Engineer: What surface of the target does this antibody Fv cover?

Analyst: It covers a helix that mixes glutamates with nonpolar residues, plus a neighbouring strand, on a bacterial HicB family antitoxin from a type II toxin-antitoxin system. The structures and binding effects here may be plausible, but all are computed, not measured.

Engineer: The target sequence is: MNKVPQLTAVIEREGDSYVSTCQELDIVSQGDTVEGARENLVEAVEGFLEVASQSEIRRRLKKET

The starting binder is: VH: EVQLVQSGAEVKKPGASVKVSCKASGYTSTRYQIHWVRQAPGQGLEWIGGIDLKNGKTFYRRKFQGRVTMTADTSTSTVYMELSSLRSEDTAVYYCARVVHPSPPILLYWGQGTLVTVSS VL: DVQVTQSPSSLSASVGDRVTITCRSSQSVRDIYGRYPLSWYLHKPGKAPQLLIYEASNRASGVPDRFSGSGSGTDFTLTISSLQPEDFATYYCQQYDDHIFTFGQGTKVEIK

Folding the sequences together gives this model.
């Protein structure tokens, strides 16, 4: 994983699965277990950082009010 | 830094098989999928299938089911695609590509391509 | 299975022209978060395909600002706002659905 700011993972149960969210980057994932949901979120964050432009990364991290 | 290096060109006769390798480097993890896409002369890109290195699960386009086998050697970070019962229509450049999963999945990193020629 | 059709199959253009390529999926595909898993690739002879656009409208890292993607439902568009010499290539849209990658037939952009 490329170096990133400290990021938060929020994991919540949704029916028979778990939803995982990185609020700083506006990335959502899920899994059948808590561990799975967290691993899938990490993979999604890593993938985003590999594909996204620097301007898109900065835009998500700033959070507009 | 991420590189996918494929094996060299092959010339085969109809009815033979070909096995193309794809070696990944520049990764710190072996938890990824490698997919294969080909382009026949004068044709567009055509997805063949893929393999998940995490669990060895394969996904094949229906057209290739029964003729294609994908395997992985995680100790060498190498994936293999074997296509059997070759026909002239299988003449193509074959690419491997790594899926990156920012949701949804995309084919971000590609190998250099391997020309497979099937001629009688 | 989702089918994907591009239009036009080829076009001729001059440097500086605005180019528009369309992509139509046989059915609307959205992931569980409502995003469209549709991508655009550039492909030149002798080179590997290169990702341009993901999630219908997001430029991949390193892709120039002249490339933009739009669309929703079943209809998607790639636009090149001012064609450059290096943009003469074949462009593919690609639909993802449940582990399956489906490419359009391609659109060849040639120099006029």

Analyst: Numbering is sequential along each chain, without an antibody scheme. Binder residues carry VH or VL, and all others are the target's.

Engineer: With VH Ser103→Thr, would the binder hold on more firmly?

Analyst: No, the predicted hold is about the same. This CDR-H3 serine grazes Val28, and threonine adds only a glancing contact with Ala44. Serine stays.

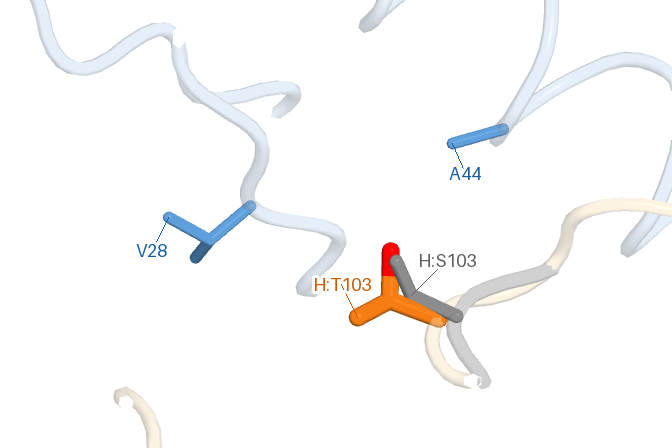
VH Ser103→Thr beside Val28 and Ala44, with the old side chain gray, the new one orange and target residues blue. Here and below, any dashes link polar atoms that lie close in one sampled model; the text counts only contacts that most of the models share.

Engineer: Is VH Arg31→Phe/VL Arg59→Ile predicted to be the better binder?

Analyst: No, comparable. VH Arg31 in CDR-H1 forms a salt bridge with Glu39, while VL Arg59 in CDR-L2 brushes Val51 and Ser53. The new pose is too uncertain to explain the tie, and both arginines stay.

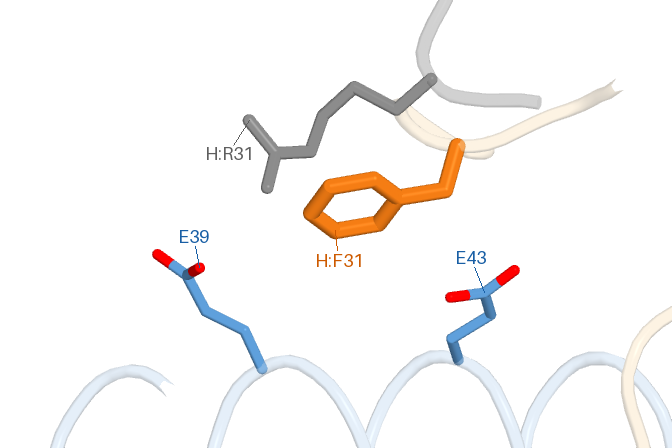
VH Arg31→Phe with target Glu39 and Glu43.

Engineer: Is VH Leu108→Arg/Tyr109→Arg a poorer binder than the best design so far?

Analyst: Yes, predicted poorer, so it is dropped. In CDR-H3, the leucine rests against Glu50 and Val51, and the tyrosine packs against and hydrogen-bonds to Glu50. Arginines might seem suited to an acidic helix, but losing that packing may cost more. Their placement is uncertain.

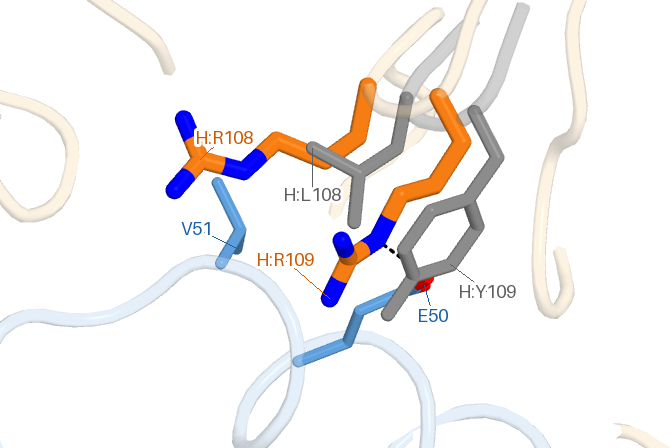
VH Leu108→Arg/Tyr109→Arg with target Glu50 and Val51.

Engineer: True or false: VH Pro102→Ala/VL Asn58→Ser would boost affinity.

Analyst: True, predicted affinity rises, and both swaps carry forward. The CDR-H3 proline lies against Phe48 and Val51, whereas alanine sits on Gly47, where the missing side chain allows a close approach. In CDR-L2, serine skims Glu56 and Arg60, while asparagine has no steady contact. VL Tyr33 also gains packing against Gln30. Neither swap can take the credit alone.

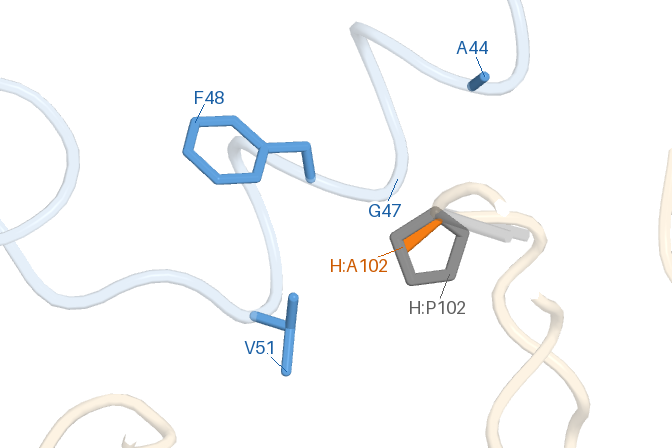
VH Pro102→Ala with target Ala44, Gly47, Phe48 and Val51.

Engineer: Would VH Ala102→Trp give a firmer hold?

Analyst: No, the modelled hold is weaker, so alanine stays. Tryptophan yields no reliable pose, but it is probably too bulky for alanine's spot against Gly47.

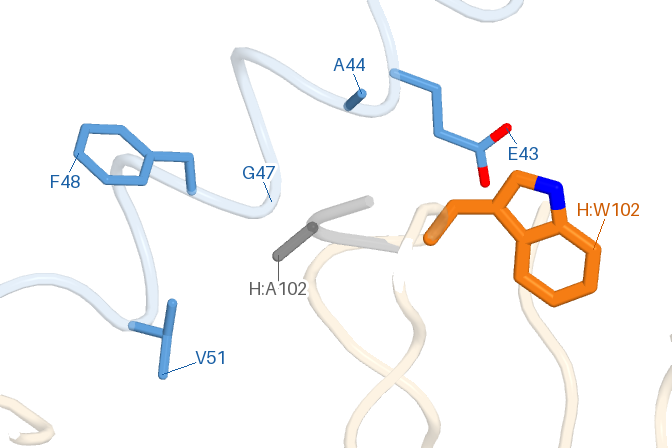
VH Ala102→Trp laid onto the earlier design's pose, with target Glu43, Gly47, Phe48 and Val51.

Engineer: Is VL Arg35→Tyr predicted to bind better?

Analyst: No, about equally. This CDR-L1 arginine just reaches Val28, and tyrosine just reaches Asp26, trading one marginal contact for another. Arginine remains.

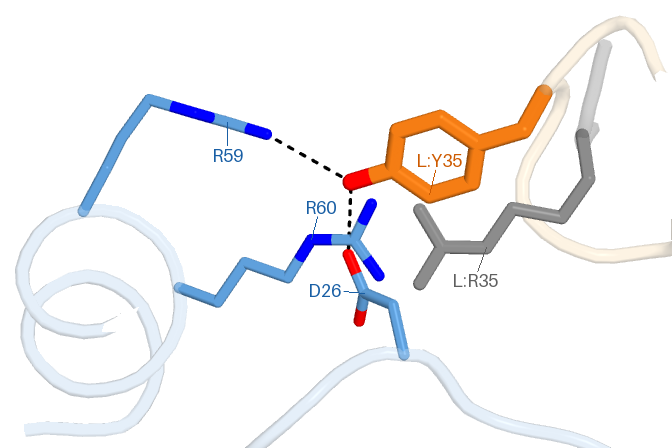
VL Arg35→Tyr, the old binder laid onto the new pose, with target Asp26, Arg59 and Arg60.

Engineer: Does VL Tyr54→Gly make a poorer binder?

Analyst: Yes, it is predicted poorer and set aside. This framework tyrosine presses against Val51. Glycine presumably leaves a gap there, though its pose is unresolved.

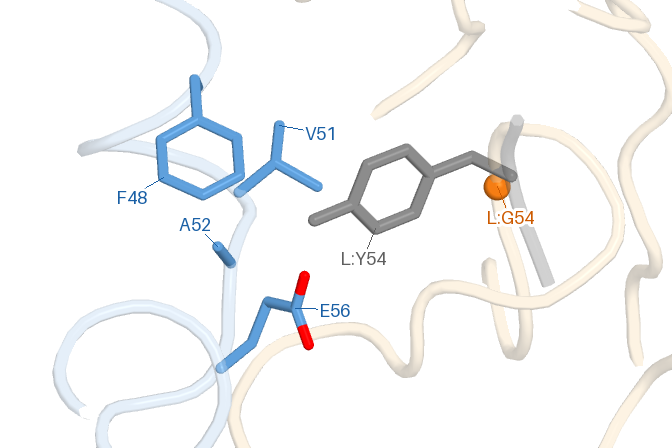
VL Tyr54→Gly with target Phe48, Val51, Ala52 and Glu56.

Engineer: True or false: VL Tyr33→Asp would raise affinity.

Analyst: True, computed affinity goes up, making this the best design so far. The CDR-L1 tyrosine covers Val19, Val28 and Gln30 and hydrogen-bonds to Gln30. Aspartate keeps only the Val28 packing, but VL Ile32 now settles onto Val28 and Gln30. The smaller residue may let its neighbour reach the strand.

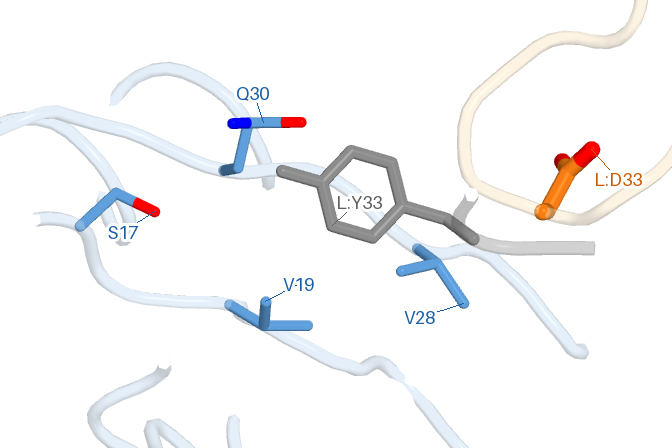
VL Tyr33→Asp with target Ser17, Val19, Val28 and Gln30.

Engineer: On this background, would VH Ser103→Thr tighten the hold?

Analyst: No, it is predicted to hold much as before. Threonine turns a faint Val28 contact into a hydrogen bond to its backbone, perhaps only replacing a bond to water. Serine is kept.

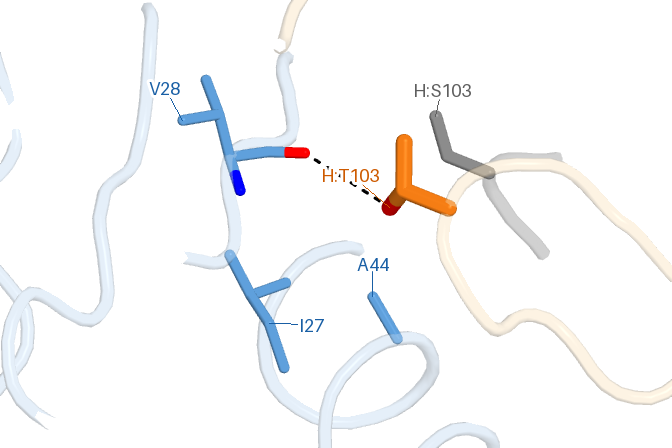
VH Ser103→Thr with target Ile27, Val28 and Ala44.

Engineer: Is VH Thr30→Lys predicted to be the better design?

Analyst: No, comparable. Neither residue makes lasting target contact from this CDR-H1 position, so the added charge apparently finds no partner. Threonine stays.

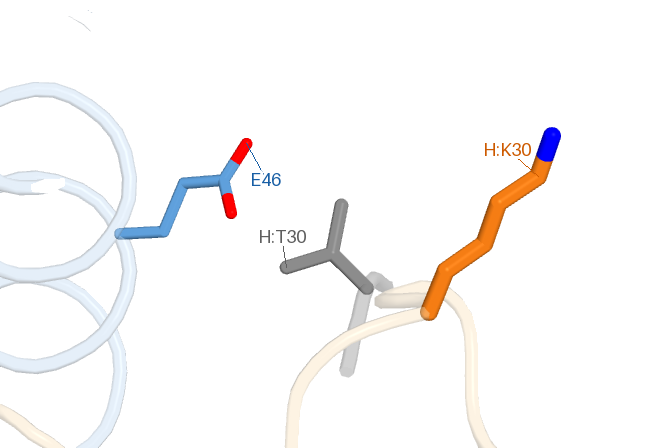
VH Thr30→Lys with target Glu46.

Engineer: Is VL Tyr54→Ile a poorer binder than the best design so far?

Analyst: No, it is predicted better and carries forward. Tyrosine lies against Val51 and Ala52, isoleucine against Val51 alone. However, VH Val100 gains packing with Val51, and VL Ser58 now packs against and hydrogen-bonds to Glu56. A nonpolar side chain without tyrosine's hydroxyl may let the surrounding loops seat better.

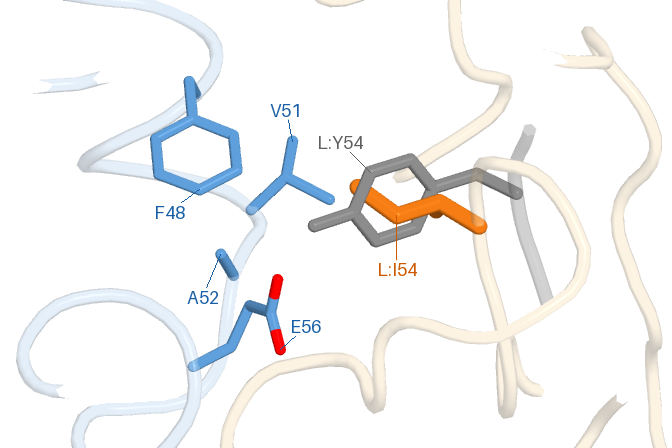
VL Tyr54→Ile with target Phe48, Val51, Ala52 and Glu56.

Engineer: True or false: VH Tyr109→Asn would boost affinity.

Analyst: False; predicted affinity stays level. Tyrosine's hydrogen bond and packing with Glu50 shrink to a light touch, and VH Val100 loses its packing there too. The contacts don't explain why this costs so little. Tyrosine is retained.

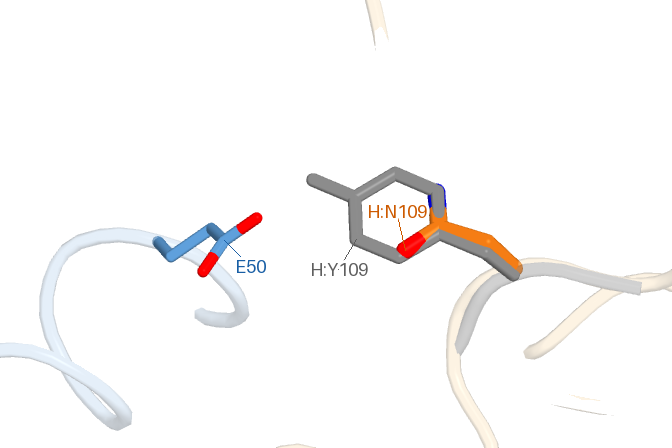
VH Tyr109→Asn with target Glu50.

Engineer: With VH Leu108→Pro/Tyr109→Pro, would the binder hold more firmly?

Analyst: No, far less firmly in the prediction, so both swaps are dropped. Packing against Glu50 from both positions disappears, along with the hydrogen bond. The first proline grazes Val51, and the second has no stable contact. A VH Arg31 salt bridge to Glu39 and VL Ile54 packing against Phe48 appear but don't compensate. Consecutive prolines may also distort the base of CDR-H3.

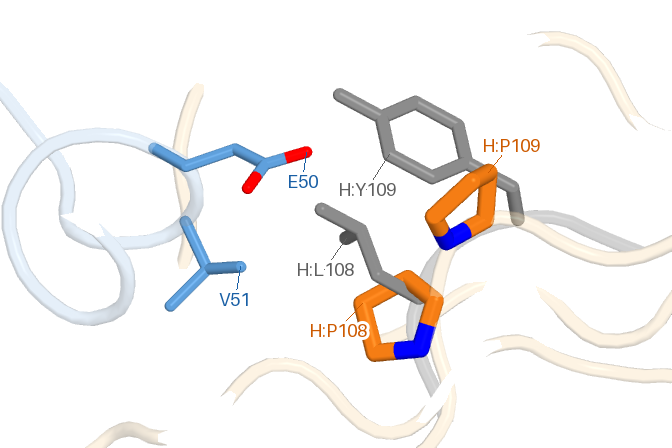
VH Leu108→Pro/Tyr109→Pro with target Glu50 and Val51.

Engineer: Is VH Val100→Gly predicted to bind better?

Analyst: No, far worse, so valine stays. This CDR-H3 residue spans Gly47, Glu50 and Val51, while glycine scarcely meets Glu50. VH His101 also takes over the Gly47 contact from VH Ala102, suggesting that valine both covers the helix and positions the loop.

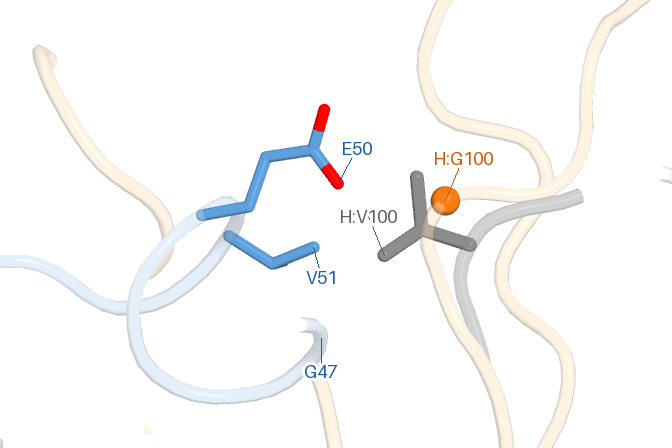
VH Val100→Gly with target Gly47, Glu50 and Val51.

Engineer: Does VL Ile54→Phe make a poorer binder?

Analyst: No, it is predicted better and becomes the best design so far. Packing extends from Val51 alone to Phe48, Val51 and Ala52. Taken with glycine, tyrosine and isoleucine, this suggests the patch suits a broad nonpolar side chain with no polar tip.

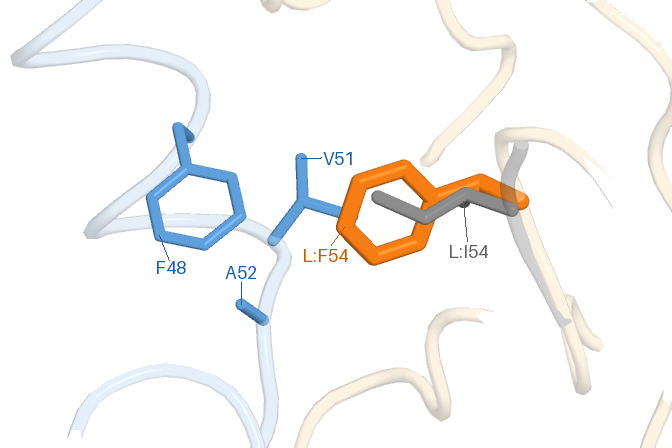
VL Ile54→Phe with target Phe48, Val51 and Ala52.

Engineer: True or false: VH Ser103→Thr would raise this design's affinity.

Analyst: False; computed affinity is about level. Serine brushes Val28 and Ala44, and threonine adds an equally faint touch on Ile27. Serine remains.

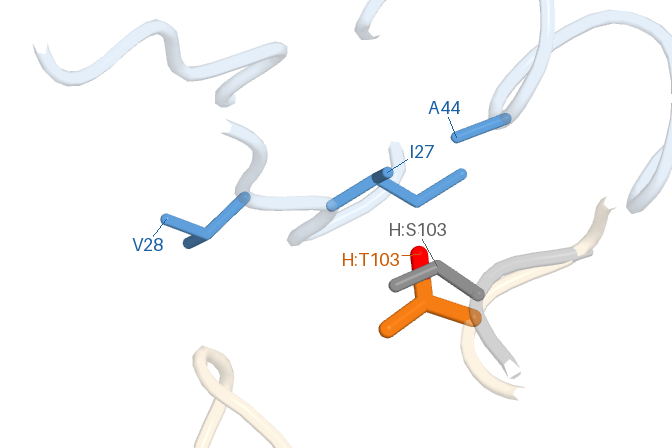
VH Ser103→Thr beside target Ile27, Val28 and Ala44.

Engineer: Would VL Arg35→Lys hold the target more firmly?

Analyst: No, the expected hold is similar, and arginine stays. Both residues form a salt bridge with Asp26, hydrogen-bond to its backbone and sit near the like-charged Arg60. Lysine loses the packing against Arg60, while VL Ser58 gains a hydrogen bond to it, possibly an even trade.

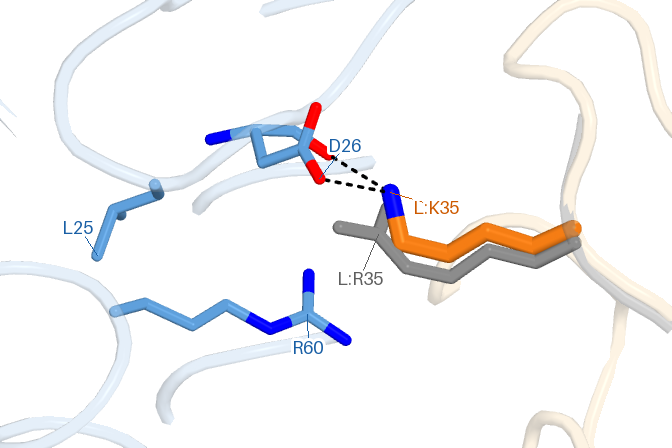
VL Arg35→Lys with target Leu25, Asp26 and Arg60.

Engineer: Which design is best overall?

Analyst: The one with VH Pro102→Ala and VL Tyr33→Asp/Tyr54→Phe/Asn58→Ser. It is predicted to bind far better than the start, and its interface is confidently modelled.

Its sequence is: VH: EVQLVQSGAEVKKPGASVKVSCKASGYTSTRYQIHWVRQAPGQGLEWIGGIDLKNGKTFYRRKFQGRVTMTADTSTSTVYMELSSLRSEDTAVYYCARVVHASPPILLYWGQGTLVTVSS VL: DVQVTQSPSSLSASVGDRVTITCRSSQSVRDIDGRYPLSWYLHKPGKAPQLLIFEASSRASGVPDRFSGSGSGTDFTLTISSLQPEDFATYYCQQYDDHIFTFGQGTKVEIK

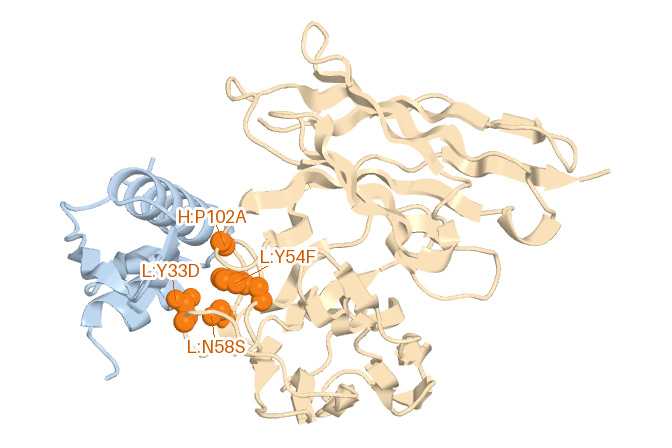
The whole final complex, target pale blue and binder pale orange, with side chains that differ from the start as orange spheres.

Engineer: What does this target want from a binder?

Analyst: The predictions favor nonpolar cover over Gly47, Phe48, Val51 and Ala52, supplied by VH Val100, VH Leu108, VL Phe54 and the small VH Ala102. Along the strand, they favor the short VL Asp33, which hydrogen-bonds to Val28's backbone, beside the hydrophobic VL Ile32.

Polar contacts surround that core. VH Arg31 pairs with Glu43, VL Arg35 with Asp26, VL Glu55 with Arg60, VL Ser58 with Glu56 and VH Tyr109 with Glu50, while the CDR-L2 backbone bonds to Val51 and Ser53. Several of these positions tolerate swaps, and an extra hydrogen bond need not help. The predictions argue against glycine at VH 100 or VL 54, tryptophan at VH 102, and paired arginines or prolines at VH 108 and 109.